# A minibinder against a Lentzea anti-sigma factor antagonist

The starting design was a 63-residue minibinder that set two strands, two helices and several loops against a mostly helical patch of its target, the anti-sigma factor antagonist from Lentzea guizhouensis. All structures and binding effects described here were computed, not measured.

Target sequence: MSMHNSTGSVFAPTLFQDEIAIVTVKGEIDTVADEILLAEAVDVLTRPPAGLVIDLQAVTFFGSSGINFLVAVRHQAQSRGVPFAVVAAQNAVVRPLQLTCVDRIIAPYPSLSDALAAVRATGSPPAQRKQLTRPAASATPSE

Starting design: MKNYKLKIKFKDEDEPFYYIISEEYLRDIKDFIKDELGEDGEDGYEIYLKSFNFIEEAEIELL

This is the structural model for those sequences.
Amino acid sequence: MSMHNSTGSVFAPTLFQDEIAIVTVKGEIDTVADEILLAEAVDVLTRPPAGLVIDLQAVTFFGSSGINFLVAVRHQAQSRGVPFAVVAAQNAVVRPLQLTCVDRIIAPYPSLSDALAAVRATGSPPAQRKQLTRPAASATPSE
Amino acid sequence: MKNYKLKIKFKDEDEPFYYIISEEYLRDIKDFIKDELGEDGEDGYEIYLKSFNFIEEAEIELL
């Protein structure tokens, strides 16, 4: 099971580079697509790979379903000890992640090579957020 | 120009995250939620964030 025809969503066959699974998603991620994509990602994780990269560079719409998908995949990867990273540079993906603050726990990499390097080096931390929101010091609202 | 403090707690994280966000961001988020995500953002950013089952807590406080 590698590709399903849903509303503009295409799930490309999973590729492996140095035991790292690369799952590429194209088009729109809607409610039906997120269930299918999650099932495919979980299937990939059962192998398990040395790491998992979700490549969203060709995604044209990324709403709440896409966000739920990424968080669910992260949870599954973490439970299996599989390093996890996401590739996206376009506002269609990056902005929803920033606006939901999910970029704090899933920071997208601008290129596949950056994501692969991160998975090899450090696992799947929410590593790099440089955008419009700024983390506040959690401990100091005192006068 | 008004700034706000956003507190967000993810279920899988031990500690909340805090952000300073601008009034402009809050305005943009409402429009983005409606126009790009096709969802109702009129109830506010807090309610939108809380609609995700992986978010335990979301609060916005004027600074």
């Amino acid at each position: 099971m590698s590709m399903h025809n849903s509303t503009g969503s295409v799930f490309a066959p999973t590729l492996f580079q140095d035991e790292i699974a690369i799952v590429t998603v194209k088009g729109e991620i809607d409610t039906v697509a997120d269930e299918i994509l999650l099932a495919e990602a979980v299937d990939v994780l059962t192998r398990p790979p040395a790491g998992l990269v979700i490549d969203l560079q060709a995604v044209t719409f990324f709403g709440s379903s896409g966000i739920n998908f990424l968080v669910a995949v992260r949870h599954q990867a973490q439970s299996r000890g599989v390093p996890f990273a996401v590739v996206a540079a376009q506002n269609a993906v990056v902005r929803p992640l920033q606006l939901t603050c999910v970029d704090r726990i899933i920071a997208p990499y601008p290129s596949l090579s950056d994501a692969l390097a991160a998975v090899r080096a450090t696992g799947s931390p929410p590593a790099q957020r440089k955008q419009l929101t700024r983390p506040a010091a959690s401990a100091t609202p005192s006068e | 120009m008004k700034n706000y403090k956003l507190k967000i707690k993810f279920k899988d994280e031990d500690e909340p995250f805090y952000y300073i966000i601008s009034e402009e961001y809050l305005r943009d988020i409402k429009d983005f939620i409606k126009d790009e995500l096709g969802e109702d953002g009129e109830d506010g950013y807090e309610i939108y964030l809380k609609s995700f089952n992986f978010i335990e807590e979301a609060e916005i406080e004027l600074l």

The binder's strands lay over target C101, V102, R104 and I105, while the loop between them reached R74 and H75. Its helices gathered around target L99 and T100, and its loop residues F52 and F54 rested against the target helix spanning S64 to V71. Each mutant was compared with its parent sequence, the best design up to that point.

## The loop over target I67

F52E replaced a binder ring that lay against target S64, I67 and T100. Predicted affinity after this mutation was greatly reduced. No reliable binding pose emerged, perhaps because burying a charge in a largely nonpolar site is costly.

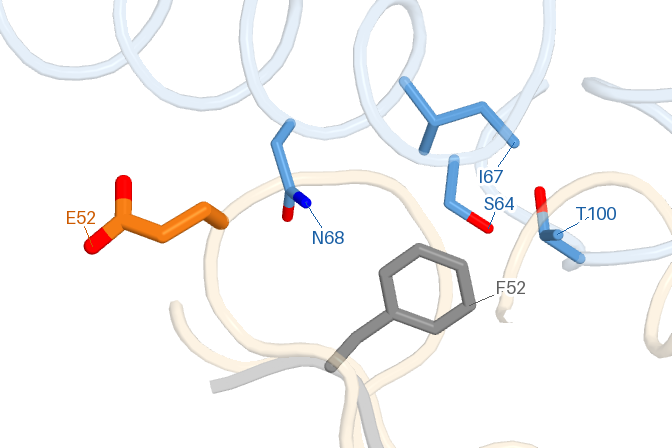
F52E overlaid on the parent's pose, with the old side chain gray, the new one orange, and target S64, I67, N68 and T100 blue. Only one of the repeated predictions is pictured each time, with dashes for its possible hydrogen bonds; the text counts only contacts that most of the models share.

F52Q put a neutral amide in place of the same ring. Predicted binding went down sharply. Again the pose was uncertain, suggesting that losing the ring mattered even without an added charge.

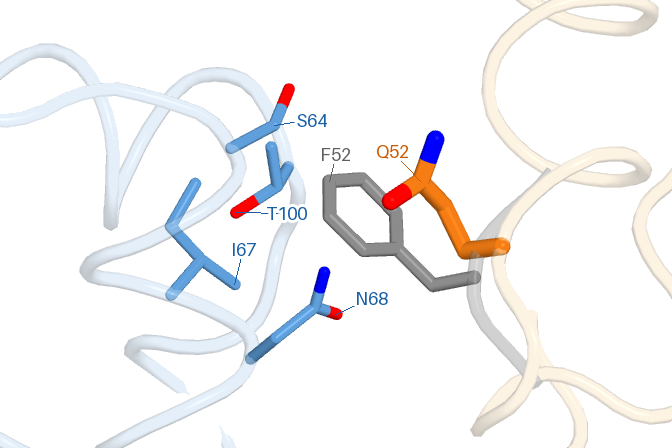
F52Q beside target S64, I67, N68 and T100.

## Around target H75, R95 and C101

D12E and F32W changed a binder loop residue hydrogen-bonded to target H75 and a first-helix ring touching R95, P96 and L99. With both, the binder was predicted to grip better, and this mutant became the parent sequence. E12 kept the hydrogen bond and also leaned on H75, W32 retained R95 and L99, and binder E36 gained a salt bridge to R95. Glutamate's longer reach may have helped, but neither mutation was tested alone.

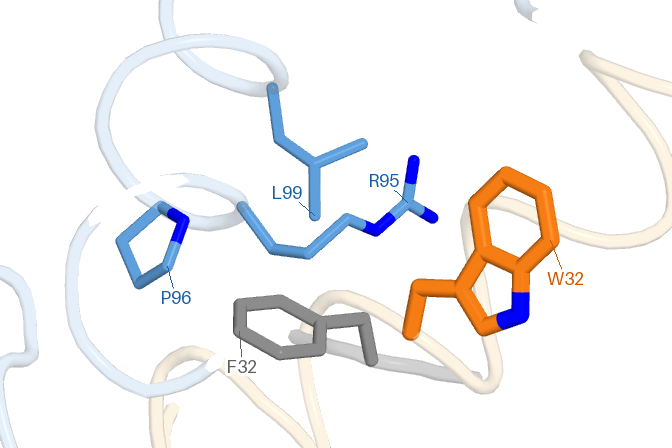
F32W beside target R95, P96 and L99.

The binder was next altered by I8F, on the first strand against target C101, and E12Y, at the H75 contact. Its modelled grip was greatly loosened. F8 still met C101 and Y12 touched V71 and H75, but the pose shifted and both the H75 hydrogen bond and the R95 salt bridge disappeared. The rings may have been too bulky.

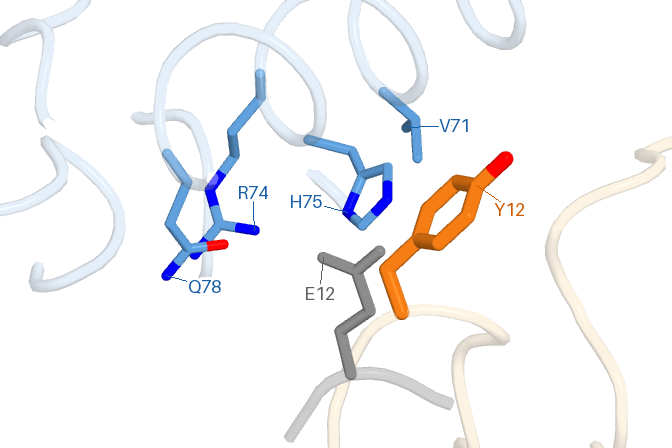
E12Y among target V71, R74, H75 and Q78.

Y18L and Y25F replaced tyrosines on the second strand and first helix that only grazed target R104 and L99, respectively. Predicted affinity was reduced. L18 made no lasting contact and F25 merely brushed Q98. The pose shifted and binder E36 lost its salt bridge to R95, which may explain the decline.

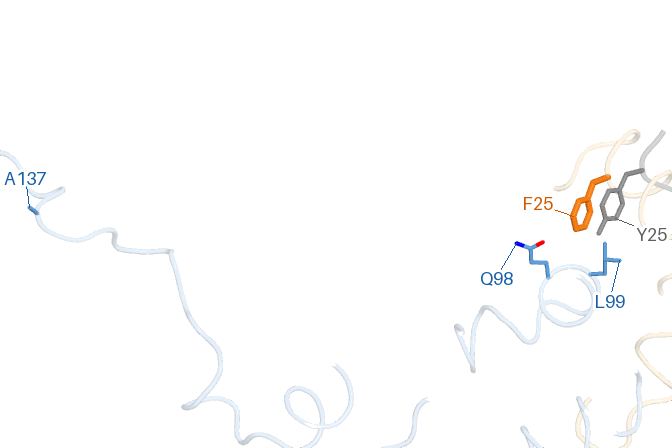
Y25F with target Q98, L99 and A137.

E13D shortened a binder loop residue that formed a salt bridge with target R74 and touched I105. Computed binding went down. D13 held neither partner, although binder E12 took over the bridge. Since the charge was unchanged, reach was probably what mattered.

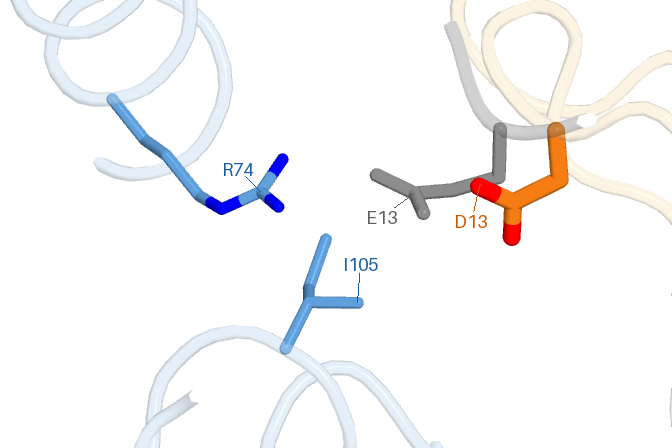
E13D with target R74 and I105.

E12A, F17Y, L37V and Y45M came together. Binder E12 had bonded to target H75, F17 had touched R104 and I105, L37 had met G63, P96 and L99, and Y45 had hydrogen-bonded to the L99 backbone. This mutant was predicted to grip far worse. It had no dependable pose; removing the hydrogen-bonding groups of E12 and Y45 was one plausible cause.

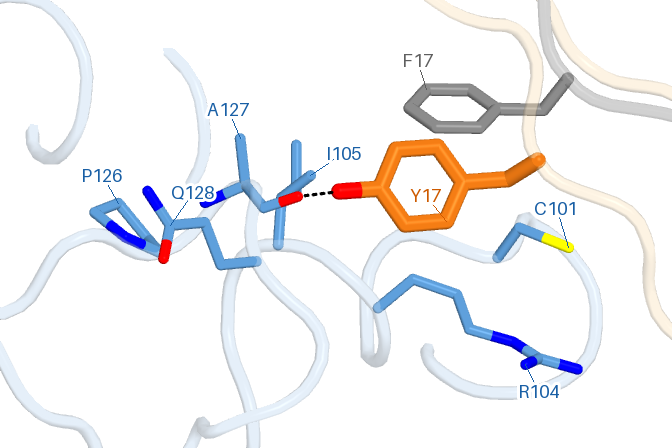
F17Y with nearby target residues, including C101, R104 and I105.

K30S altered a first-helix position with no stable target contact. The binder's predicted grip was thereby loosened. S30 also stayed clear of the target, while binder E36 lost R95, and target P96 exchanged its contact with binder L37 for one with W32. How the mutation caused this was unclear.

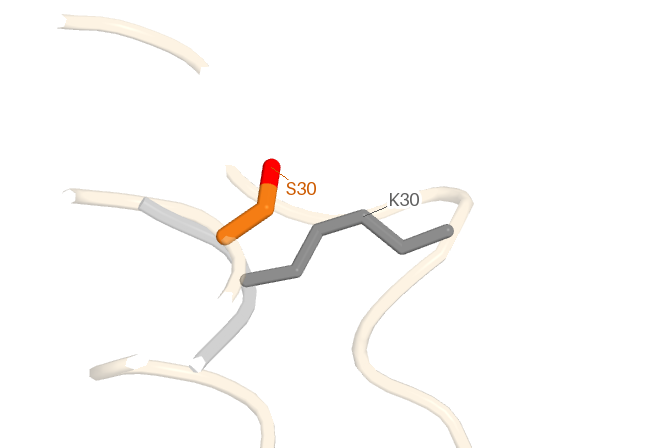
K30S, with no target residue near enough to draw.

I8L moved the branch point of the first-strand side chain touching target C101. Predicted affinity improved, and L8 entered the parent sequence. It still touched C101, and no new contact explained the gain. Leucine's shape may simply have fitted better.

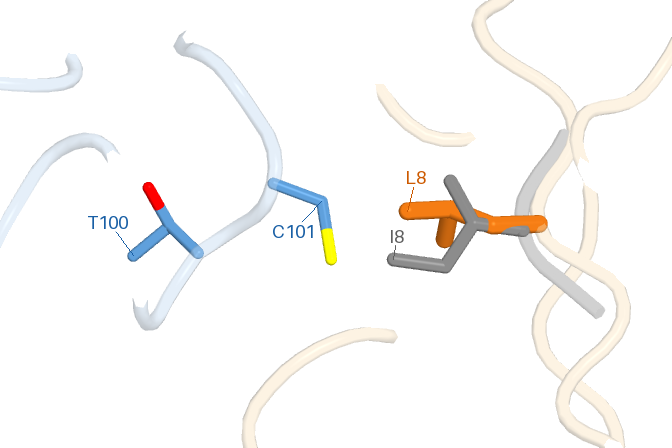
I8L beside target T100 and C101.

## The surface centred on target L99 and T100

Y19K and I21V on the second strand accompanied I29N and W32I on the first helix. Binder Y19 had touched target C101 and hydrogen-bonded to R104, I21 had no regular partner, and I29 and W32 rested on L99. Predicted binding went up, and all four mutations were carried forward. K19 hydrogen-bonded to the Q98 backbone, N29 bonded to R95 while keeping L99, and I32 covered R95, P96 and L99. Binder Y18 also gained a backbone hydrogen bond to R104. Together, these contacts may have outweighed losses such as the bond from E12 to target H75.

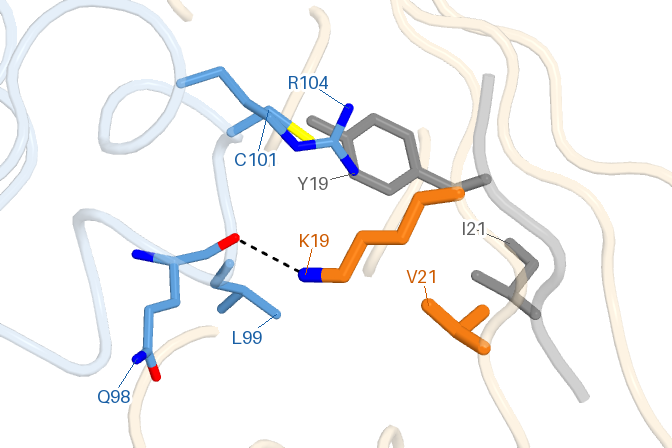
Y19K and I21V with target Q98, L99, C101 and R104.

R27N and D35A removed charges from first-helix positions that did not engage the target. With them, the binder was expected to grip about the same, and the parent sequence stood. Binder I33 gained contact with target L99, but neither new residue found a partner, consistent with the neutral result.

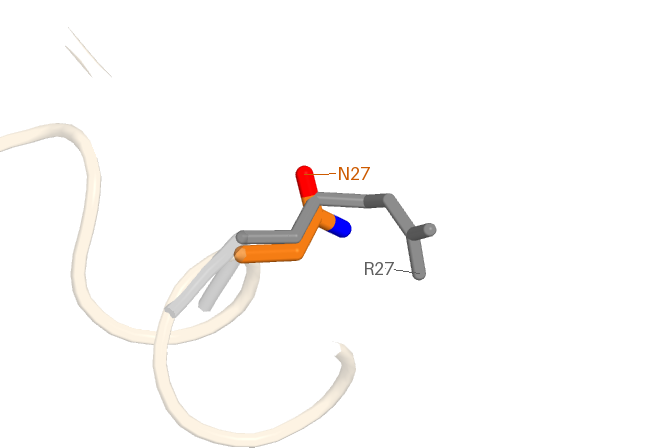
R27N, with no target residue within drawing range.

L8Y and F52L altered the binder's contact with target C101 and its ring over S64, I67 and T100. The modelled grip was much loosened. Both new residues kept those partners, but binder F10 lost C101, and E13 and F17 lost I105. Tyrosine may have crowded the strands, or leucine may have filled the ring's site poorly.

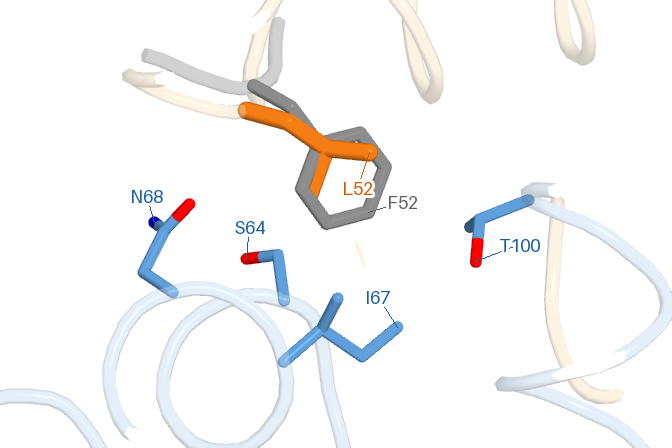
F52L beside target S64, I67, N68 and T100.

Y25F, D28V, Y48H and L49F spanned both binder helices. Y25 had touched target L99, D28 had a backbone hydrogen bond with R95, Y48 had covered L99 and T100, and L49 had met T100. Predicted affinity was sharply reduced. F25 and F49 stayed in contact, but V28 and H48 did not, and binder Y45 lost its hold on L99. Disruption of the second helix's contacts probably contributed.

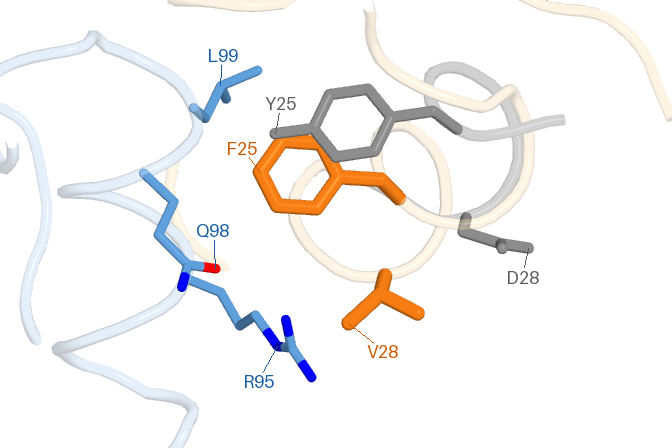
Y25F and D28V with target R95, Q98 and L99.

## Across the site from target R104 to N68

F17I, L37V, N53P and I55V were made together. Binder F17 had lain on target R104 and I105, loop residue N53 had grazed N68, and L37 and I55 lacked persistent contacts in this parent. Computed binding went up, making this mutant the parent sequence. I17 met C101 and R104, P53 settled against N68, and binder I33 reached L99. Proline may have steadied the loop between F52 and F54, though its effect was not isolated.

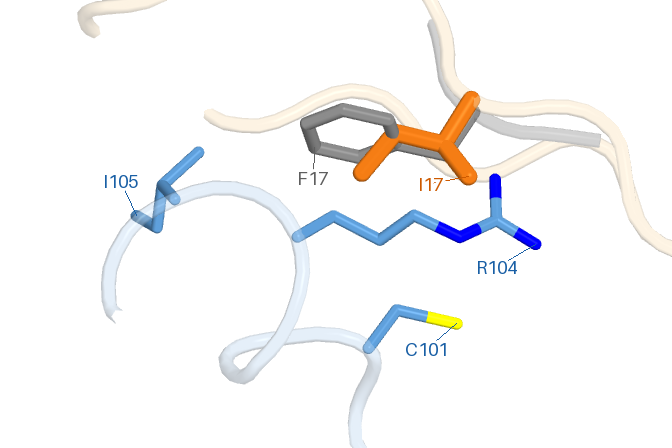
F17I beside target C101, R104 and I105.

L8I restored isoleucine beside target C101, and L49T replaced the second-helix leucine on T100. With these, the binder was predicted to grip far worse. I8 kept C101, but the smaller, polar T49 lost T100. Both mutations may have hurt, since leucine had already outperformed isoleucine at position 8.

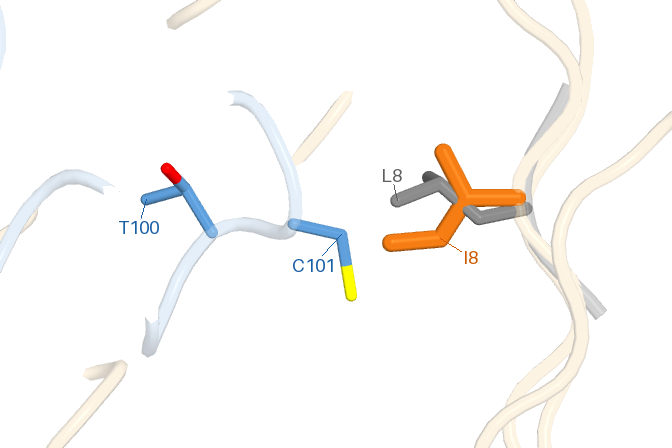
L8I beside target T100 and C101.

N29W altered the first-helix residue that hydrogen-bonded to target R95 and touched L99. The predicted grip was greatly loosened. W29 touched both without the hydrogen bond, binder D31 lost its salt bridge to R95, and I32 lost R95 and P96. The large ring probably displaced its neighbours' contacts.

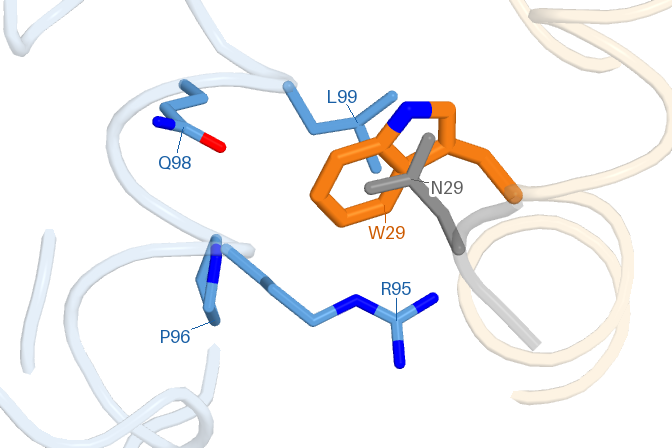
N29W among target R95, P96, Q98 and L99.

F52D placed a short acidic side chain where the binder's ring met target S64, I67 and T100. Predicted binding fell steeply. D52 only skimmed I67, N68, T100 and V102, again suggesting a need for nonpolar bulk.

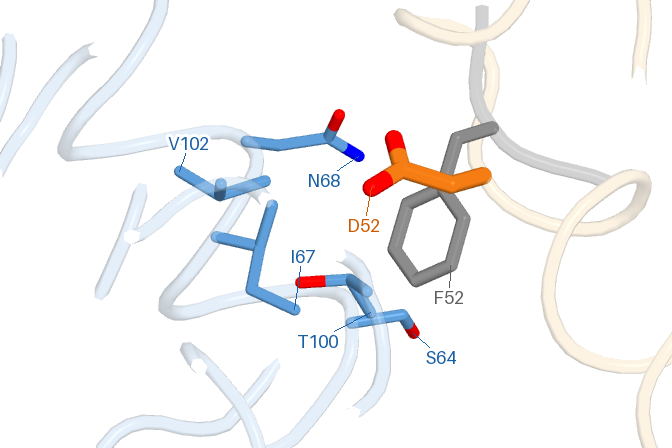
F52D with target S64, I67, N68, T100 and V102.

## The whole interface

The best design carried I8L, D12E, F17I, Y19K, I21V, I29N, F32I (by way of W32), L37V, N53P and I55V. It was predicted to bind far better than the starting design, with a confidently modelled interface.

Final design: MKNYKLKLKFKEEDEPIYKIVSEEYLRDNKDIIKDEVGEDGEDGYEIYLKSFPFVEEAEIELL

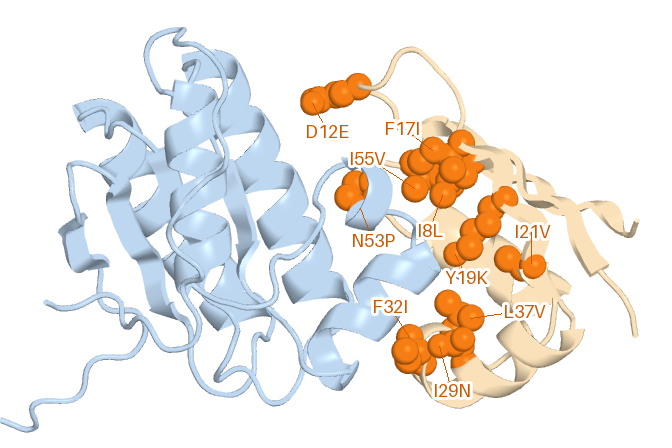
The final complex, with the target pale blue, the binder pale orange, and side chains that differ from the start as orange spheres.

The predictions favored nonpolar cover over target I67 and L99 through V102. Binder F52 and F54 covered I67, and every mutant that replaced F52 fared far worse. Binder L8, F10 and I17 surrounded target C101, with leucine preferred to isoleucine at position 8. Binder Y25, I32, I33, Y45, Y48 and L49 enclosed target L99 and T100.

Around that core, the favored designs had polar side chains that could reach their partners: glutamates at binder positions 12 and 13 for target H75 and R74, N29 and D31 for R95, and K19 and Y45 for the backbone of Q98 and L99. Of these, only positions 13 and 29 were tested alone. The predictions argued against a polar residue at 52, a shorter acid at 13 and tryptophan at 29, and, less certainly because other mutations came with them, against rings at 8 and replacing Y45, Y48 or L49.